# Designing a minibinder for an ArsR family regulator

The target is a bacterial transcriptional regulator of the ArsR family, and the sequence shown may be one domain of it. Its binding site is a largely helical surface, where hydrophobic side chains lie alongside a few charged ones.

Target sequence: MILDGIFGNVTASRVLLHIFHYNEIHSSAIAKDYDVAVTPIRLQLERFEKVGILVAKQIGRSRVFSFNHKSPFVKPIKEILSIFYNSLSIEEKESIFSTRRRPREKGKPVHERT

The binder has 76 residues and meets this surface with two helices.

Starting binder sequence: QTLAERGLSPETIEAHELGRSLRGMLRKKVETEKNRKNETELTRQIREAIEKHLPEMEKAHEEWLKEKEEREKANQ

Predicted complex (target, then binder):
Amino acid sequence: MILDGIFGNVTASRVLLHIFHYNEIHSSAIAKDYDVAVTPIRLQLERFEKVGILVAKQIGRSRVFSFNHKSPFVKPIKEILSIFYNSLSIEEKESIFSTRRRPREKGKPVHERT
Amino acid sequence: QTLAERGLSPETIEAHELGRSLRGMLRKKVETEKNRKNETELTRQIREAIEKHLPEMEKAHEEWLKEKEEREKANQ
């Protein structure tokens, strides 16, 4: 992914892209969508939280992470993410963001299933 | 003189180092893409976004660090 060269590693790119799409999300949902172990995802989220790029809150039994608008890096990061995100087709987005659905701005579900 | 010697917390130092590292990677990406002959449209858009934001990131980082130093001194 082009984002990996920008953010330094695949796990960093994945967590940021998922938070960009969902606004807030917990580690296991990200890991499920990418079909990877949850521990590297959680550790990356915690690192971004520790340095102030993300904030976390407890919702039920899960910690959910979102961008920290007070960080000086979040606005540039989100613009870079937006450019990559908008380069994805609807089919690519549905493939990547498959565990939870968000309403699309066009208001029309293009649903594909077997 | 290190940021630890100035009295900043470990968390603030790590955030500063991440911000500095991120700006360095972004600056390198811009220089790499400027030197390519066959830049893709996606890569061009990302490079232009980085070029637009780098001066603002530098200024915002300096202001953030100054605020952190002031606040952490006030707690000493």
């Amino acid at each position: 992914m082009i984002l990996d060269g920008i953010f330094g590693n695949v796990t960093a790119s994945r967590v940021l892209l998922h938070i960009f799409h969902y606004n807030e999300i917990h580690s296991s949902a990200i890991a499920k969508d990418y079909d990877v172990a949850v521990t590297p995802i959680r550790l990356q989220l915690e690192r971004f939280e520790k340095v102030g790029i993300l904030v976390a809150k407890q919702i039920g039994r899960s910690r959910v992470f979102s961008f920290n608008h007070k960080s000086p890096f979040v606005k540039p990061i989100k613009e870079i993410l937006s450019i990559f995100y908008n380069s994805l087709s609807i089919e690519e987005k549905e493939s990547i963001f498959s565990t939870r659905r968000r309403p699309r701005e066009k208001g029309k579900p293009v649903h594909e299933r077997t | 003189q290190t940021l630890a010697e100035r009295g900043l917390s470990p968390e603030t130092i790590e955030a500063h180092e991440l911000g500095r590292s991120l700006r360095g990677m972004l600056r390198k990406k811009v220089e790499t893409e400027k030197n390519r002959k066959n830049e893709t449209e996606l890569t061009r858009q990302i490079r232009e976004a980085i070029e637009k934001h780098l001066p603002e990131m530098e200024k915002a980082h300096e202001e953030w660090l100054k605020e952190k130093e002031e606040r952490e001194k006030a707690n000493q």

All structures and binding effects here are computed, and only experiments could confirm them. Each candidate is made from the baseline, the best design so far, and compared with it.

## Near target Val51, Ile2 and Ile83

What happens when the binder takes two edits, alanine 15 to valine in its first helix and glutamine 45 to phenylalanine in its second? Computed binding goes down. In the baseline, Ala15 rests against target Val51 and Gln45 against target Ile83. The candidate cannot be placed reliably on the target, so its contacts are unknown. Added bulk may be responsible, but neither edit can be singled out, and both are dropped.

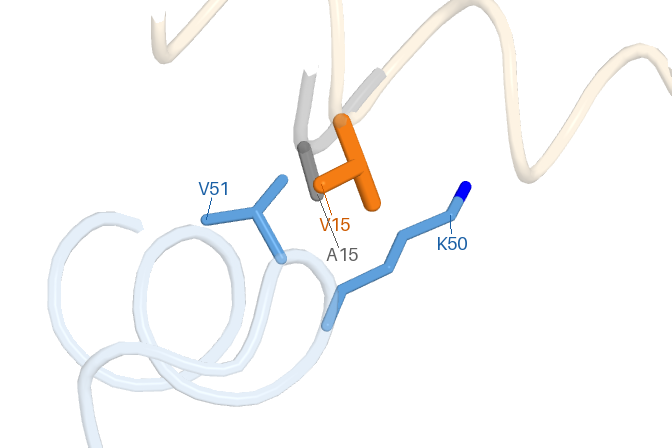
Binder alanine 15 to valine, with the old side chain in gray, the new one in orange, and target Lys50 and Val51 in blue. Each close-up shows one of several predicted models, with close polar atoms joined by dashes; the text follows the consensus of the predictions, so the two can differ.

What does threonine 43 to glutamate do in the binder's second helix? Predicted binding stays about the same. The longer glutamate lies against target Ile2, which threonine only grazes. Meanwhile, binder Leu22 loses contact with target Phe73, and binder Lys52 loses its salt bridge to target Glu79. These changes may offset each other, and the baseline stands.

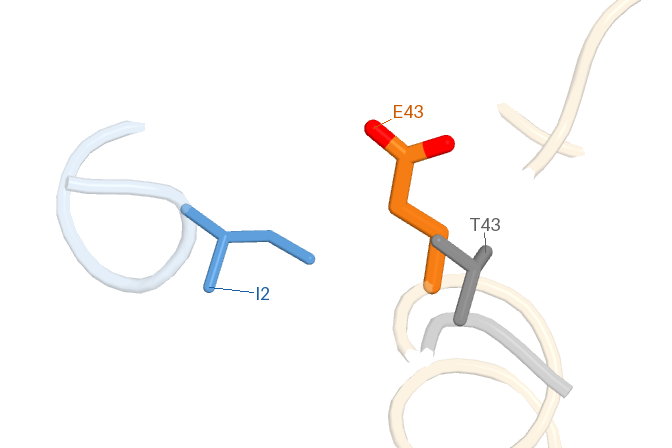
Binder threonine 43 to glutamate, beside target Ile2.

How does leucine 42 to tyrosine, one position earlier, fare? It underperforms in silico. Binder Leu42 nestles against target Ile83, Phe84 and Ser87, whereas the tyrosine candidate has no dependable modelled arrangement. A large, rigid ring may fit this patch less well than a branched aliphatic chain. Leucine stays.

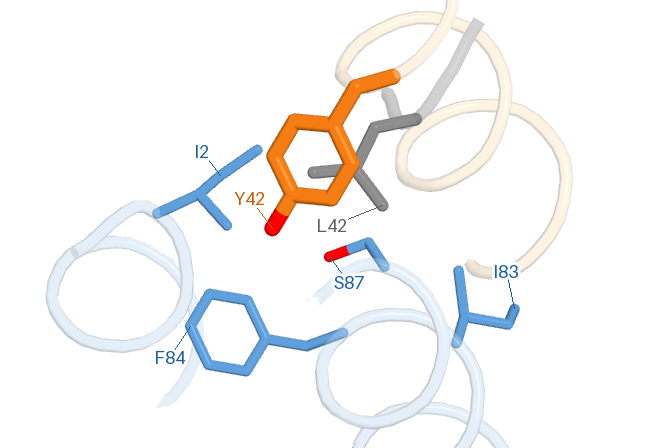
Binder leucine 42 to tyrosine, with target Ile2, Ile83, Phe84 and Ser87.

## The middle of the binder's first helix

What follows from changing methionine 25 to histidine? Computed binding hardly moves. Methionine touches target Phe7 and Gly8, while the more polar histidine keeps only Gly8, and binder Leu22 parts from target Phe73. These losses carry no evident cost, so the contacts do not explain the result. The edit is not adopted.

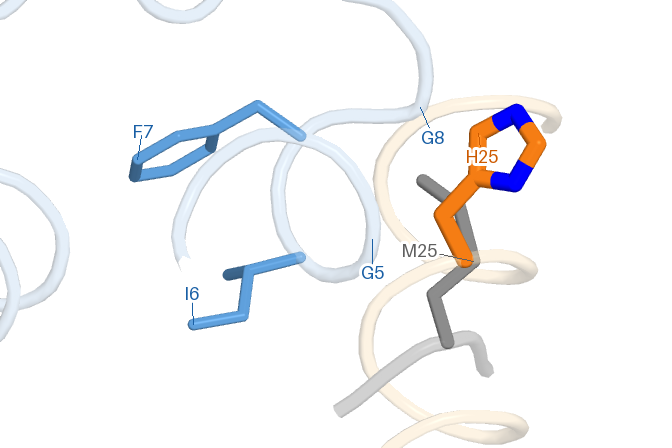
Binder methionine 25 to histidine, near target Gly5, Ile6, Phe7 and Gly8.

And leucine 22 to tyrosine? This candidate is predicted to bind more weakly and is set aside. Binder Leu22 makes a hydrophobic contact with target Phe73. Tyrosine could in principle pair with that ring, but the modelled complex is too uncertain to show its contacts. Its size or its hydroxyl may be hard to accommodate.

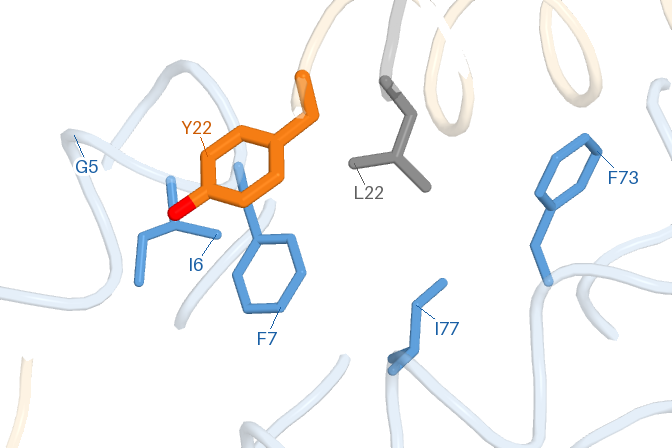
Binder leucine 22 to tyrosine, overlaid on the baseline's pose, with target Ile6, Phe7, Phe73 and Ile77.

What about the neighbouring edit, arginine 23 to leucine? The candidate is predicted to bind far more tightly and becomes the baseline. Arginine only brushes target Phe73, but leucine settles against it, probably giving the ring a better nonpolar partner than a long, charged chain does. Further along the helix, binder Glu14 and Leu18 gain contact with target Lys50, while binder Ala15 eases away from target Val51.

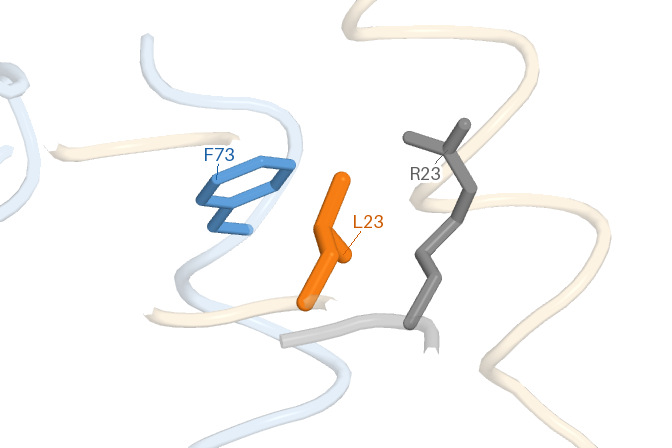
Binder arginine 23 to leucine, beside target Phe73.

## The face of the binder's second helix

With Leu23 in place, what is the effect of leucine 42 to glutamate? The edit is expected to hurt binding and is not kept. Glutamate forms a hydrogen bond to target Ser87 but gives up leucine's packing against target Ile83 and Phe84. Binder Leu18 also loses target Lys50. The polar bond apparently cannot make up for the lost hydrophobic contact.

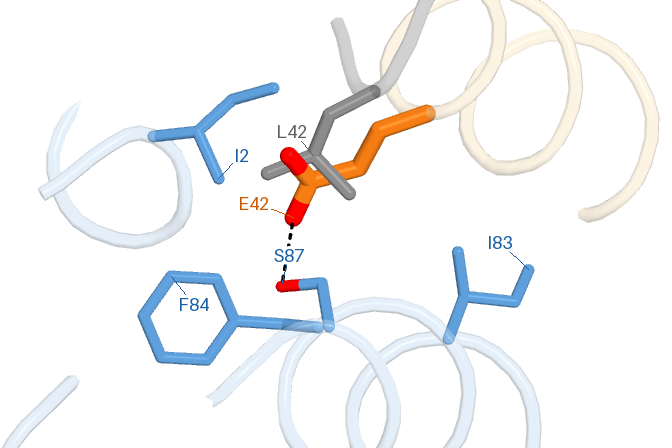
Binder leucine 42 to glutamate, with target Ile2, Ile83, Phe84 and Ser87.

How do isoleucine 46 to tyrosine and histidine 53 to glutamate fare together? Computed binding falls steeply, and both are discarded. In the baseline, Ile46 sits among target Ile2, Ile6 and Ile83, while His53 touches target Pro76 and hydrogen bonds to target Glu79. No trustworthy placement emerges for the candidate. Tyrosine might crowd the isoleucines and glutamate might repel Glu79, but their effects cannot be separated.

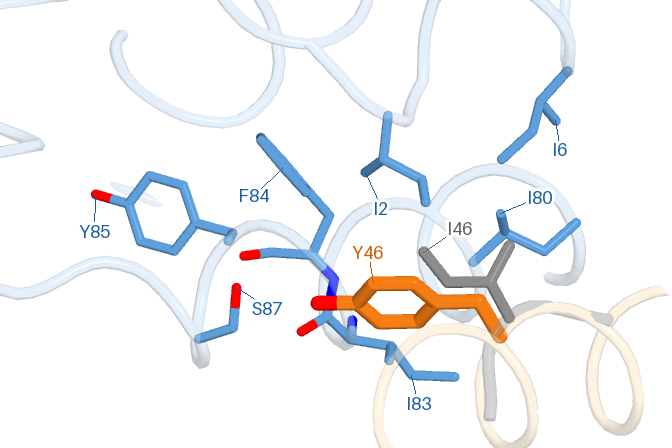
Binder isoleucine 46 to tyrosine, overlaid on the baseline's pose, with target Ile2, Ile6, Ile80, Ile83 and Phe84.

## Contacts along both binder helices

Back in the first helix, what does alanine 15 to tryptophan do? It weakens predicted binding, so alanine stays. Ala15 now makes only glancing contact with target Lys50 and Val51. Tryptophan leans on Val51, but binder Leu18 loses its contact with target Arg47, suggesting that the large ring disturbs the fit of its neighbours.

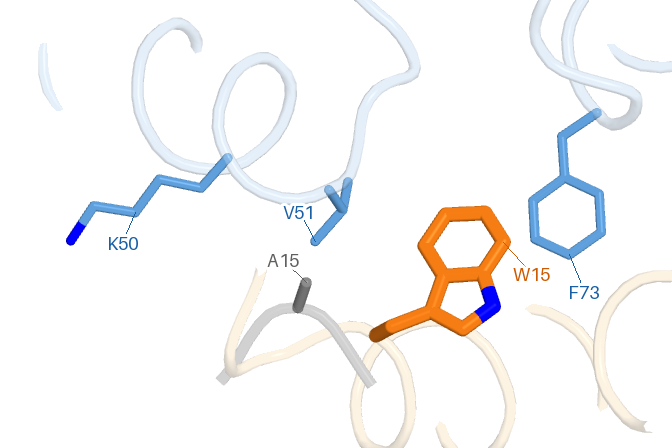
Binder alanine 15 to tryptophan, with target Lys50, Val51 and Phe73.

How does threonine 43 to glutamate behave on the Leu23 baseline? It outperforms that baseline in silico and is carried forward. Both side chains lie against target Ile2, and binder Leu18 loses contact with target Lys50, so the contacts offer no clear explanation. The same edit is neutral in the starting design, which suggests that its value depends on the rest of the binder.

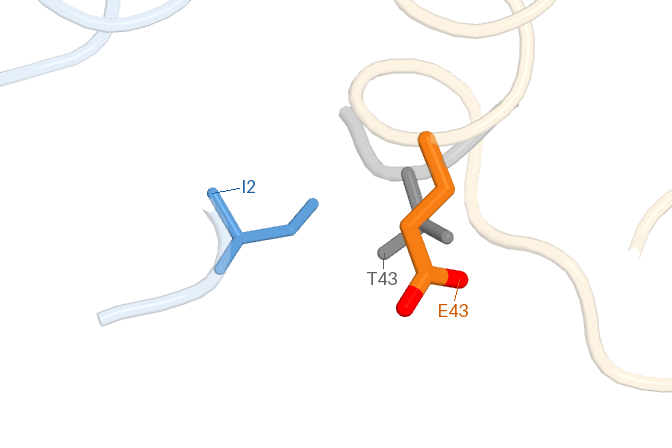
Binder threonine 43 to glutamate, next to target Ile2.

Does methionine 25 to histidine make a difference with Leu23 and Glu43 present? Predicted binding is again essentially unchanged. This time histidine keeps methionine's contacts with both target Phe7 and Gly8, and binder Leu22 also reaches Phe7. Either side chain seems able to cover this spot, and the baseline retains methionine.

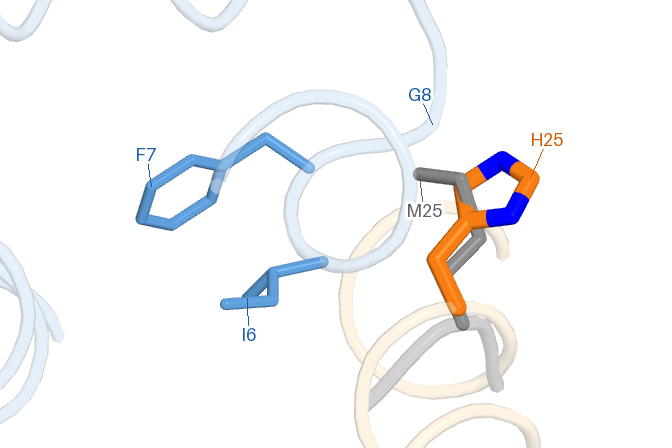
Binder methionine 25 to histidine, with target Ile6, Phe7 and Gly8.

What comes of glutamine 45 to leucine in the second helix? The candidate is about level with the baseline in silico, and glutamine stays. Both residues merely skim target Ile83. A more hydrophobic side chain probably offers little when so little of it meets the target.

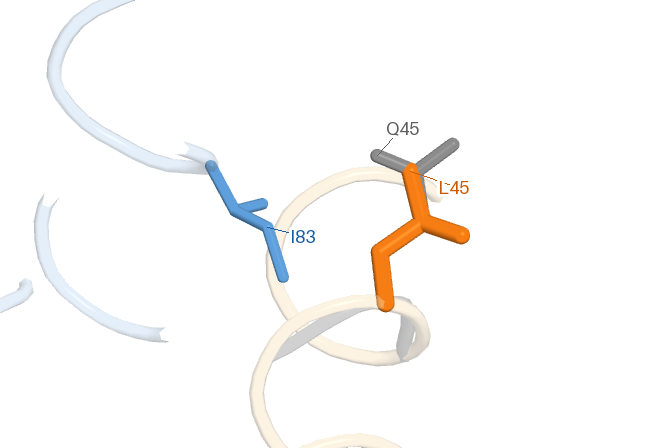
Binder glutamine 45 to leucine, beside target Ile83.

What if the same helix takes histidine 53 to asparagine along with histidine 61 to tyrosine? Binding is predicted to be much weaker, and neither edit is kept. Asn53 preserves the contact with target Pro76 and the hydrogen bond to target Glu79, and Tyr61 meets target Phe73 as histidine does. The contacts therefore leave the large drop unexplained, and either edit or both could be responsible.

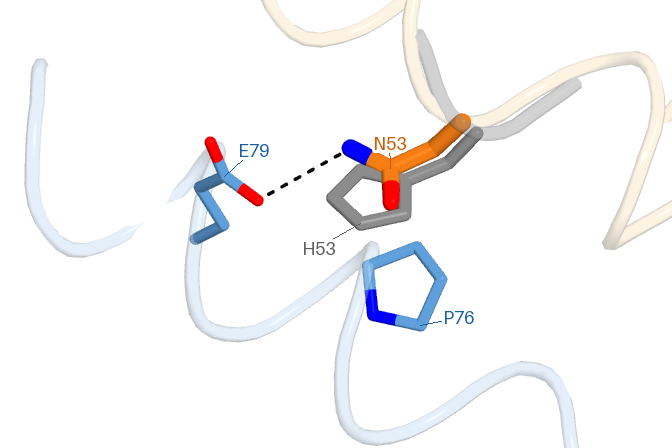
Binder histidine 53 to asparagine, with target Pro76 and Glu79.

How does the binder respond to alanine 15 to aspartate? Computed binding drops sharply, leaving the baseline as it is. Where alanine lightly touches target Lys50 and Val51, aspartate presses against Lys50. Binder Glu14 loses that lysine, however, and binder Met25 loses target Phe7 as binder Leu22 gains it. A carboxylate may be costly beside nonpolar Val51, even with a positive charge nearby. Taken with the other candidates at this position, this points to a preference for a small, uncharged residue.

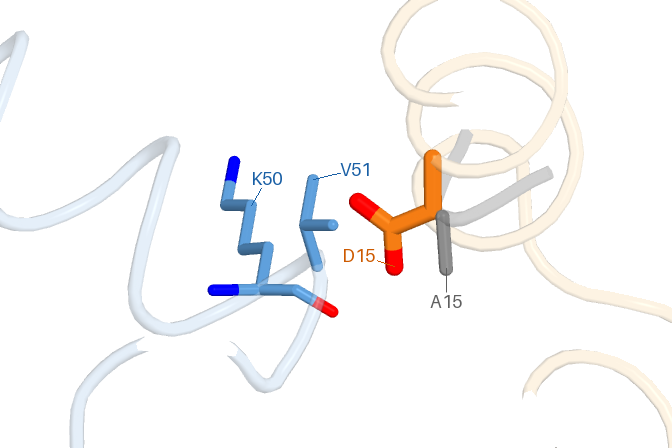
Binder alanine 15 to aspartate, with target Lys50 and Val51.

## Around target Ile2, Ile6 and Phe73

What do glycine 19 to alanine and lysine 29 to phenylalanine do together in the first helix? Computed binding goes up, and both enter the baseline. Gly19 scarcely reaches target Val51 and Phe73, whereas alanine rests on Phe73. Lys29 contacts target Ile6, while phenylalanine spans both Ile2 and Ile6. Binder Leu22 also gains target Phe7. Alanine generally stabilizes helices relative to glycine, and an aromatic ring suits a nonpolar patch, so either edit could contribute.

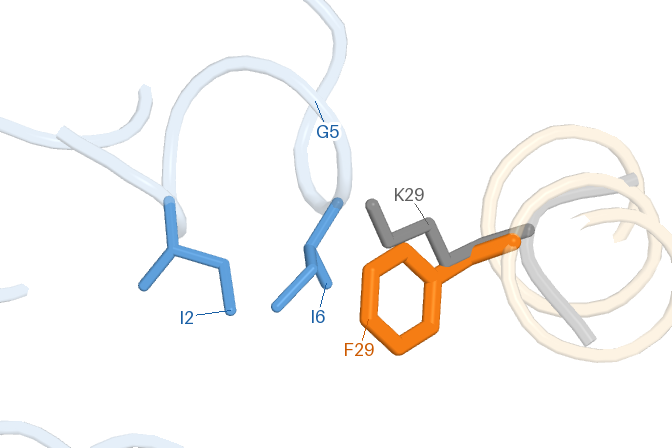
Binder lysine 29 to phenylalanine, with target Ile2, Gly5 and Ile6.

With Ala19 retained, what does phenylalanine 29 to leucine do? The candidate underperforms in silico, so phenylalanine stays. Leucine still meets target Ile6 but no longer reaches Ile2, and binder Leu22 loses target Phe7. Since both side chains are hydrophobic, the ring's size and shape seem to matter here.

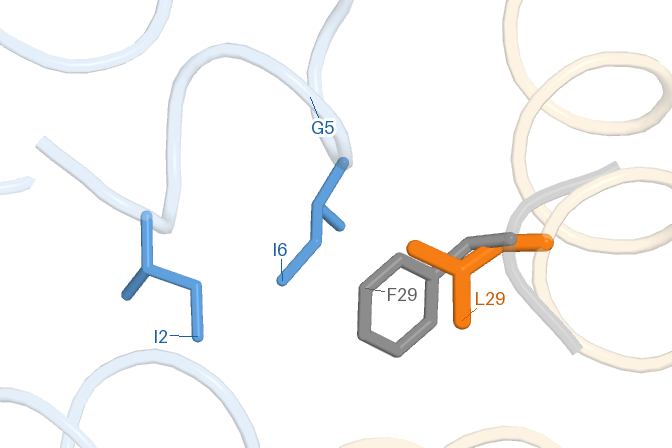
Binder phenylalanine 29 to leucine, with target Ile2, Gly5 and Ile6.

How does leucine 23 to glutamine compare? It is predicted to bind more weakly and is dropped. Glutamine still lies against target Phe73, but binder Leu22 loses its own contact with that ring. As with arginine at this position, a polar side chain appears to serve the patch less well than leucine.

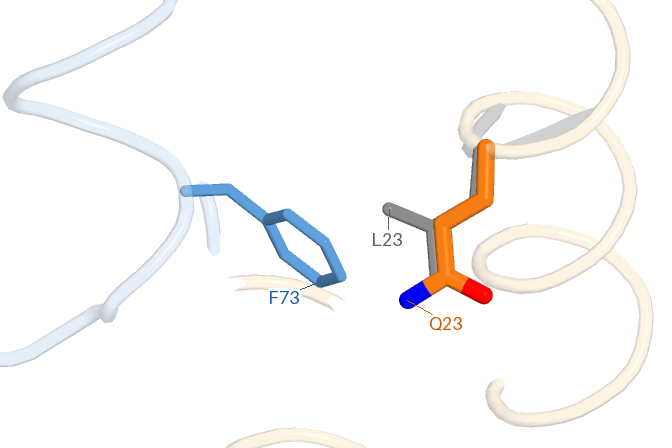
Binder leucine 23 to glutamine, beside target Phe73.

In the second helix, what is the result of methionine 57 to glutamine? This edit is expected to hurt binding, and methionine remains. Met57 bridges target Phe73 and Pro76, while glutamine touches only Pro76. Binder His61 also loses Phe73, and binder Leu22 loses target Phe7. The two side chains are similar in length, so the amide's polarity is a plausible cause.

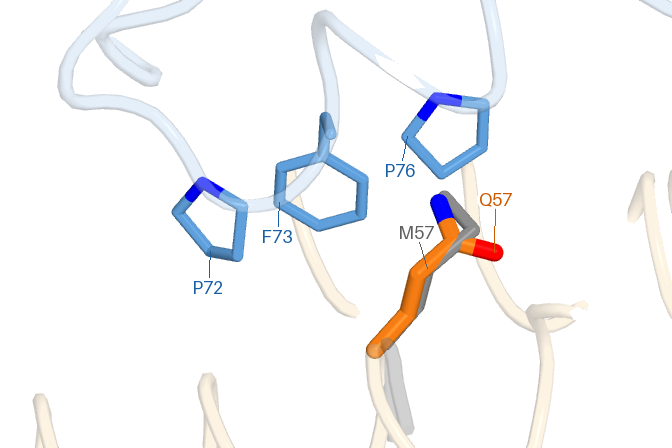
Binder methionine 57 to glutamine, with target Pro72, Phe73 and Pro76.

## The whole interface

The best design overall carries glycine 19 to alanine, arginine 23 to leucine, lysine 29 to phenylalanine and threonine 43 to glutamate. It is predicted to bind far more tightly than the start, and its interface is modelled with confidence.

Final binder sequence: QTLAERGLSPETIEAHELARSLLGMLRKFVETEKNRKNETELERQIREAIEKHLPEMEKAHEEWLKEKEEREKANQ

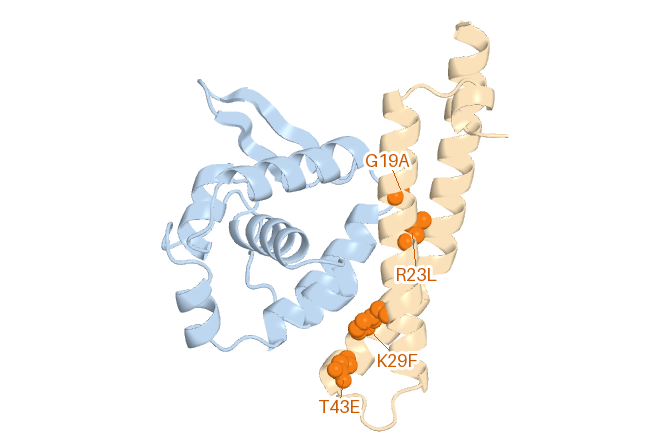
The final complex, with the target in pale blue, the binder in pale orange, and side chains that differ from the start as orange spheres.

The predictions favor a binder that surrounds target Phe73 with mostly nonpolar side chains: Ala19, Leu22 and Leu23 from the first helix, and Met57 and His61 from the second. Leucine at 23 gives the largest computed gain from a single edit. The target's other hydrophobic region is covered by binder Phe29 across target Ile2 and Ile6, binder Ile46 among those residues and target Ile83, and binder Leu42 against target Ile83 and Phe84.

Polar contacts complete the modelled interface. Binder Glu14 and Lys52 form salt bridges with target Lys50 and Glu79 respectively, though neither is tested by an edit, and binder His53 hydrogen bonds to Glu79. Glutamate at binder position 43 is favored once Leu23 is present, while position 25 tolerates histidine and position 45 tolerates leucine.

The predictions argue against large or acidic residues at binder position 15, tyrosine at 22 or 42, leucine in place of Phe29, and polar replacements at 23, 42 or 57. They also favor leaving binder Ile46, His53 and His61 alone, although that evidence comes only from paired edits. Overall, they favor hydrophobic side chains sized to each patch of the target over simply adding bulk.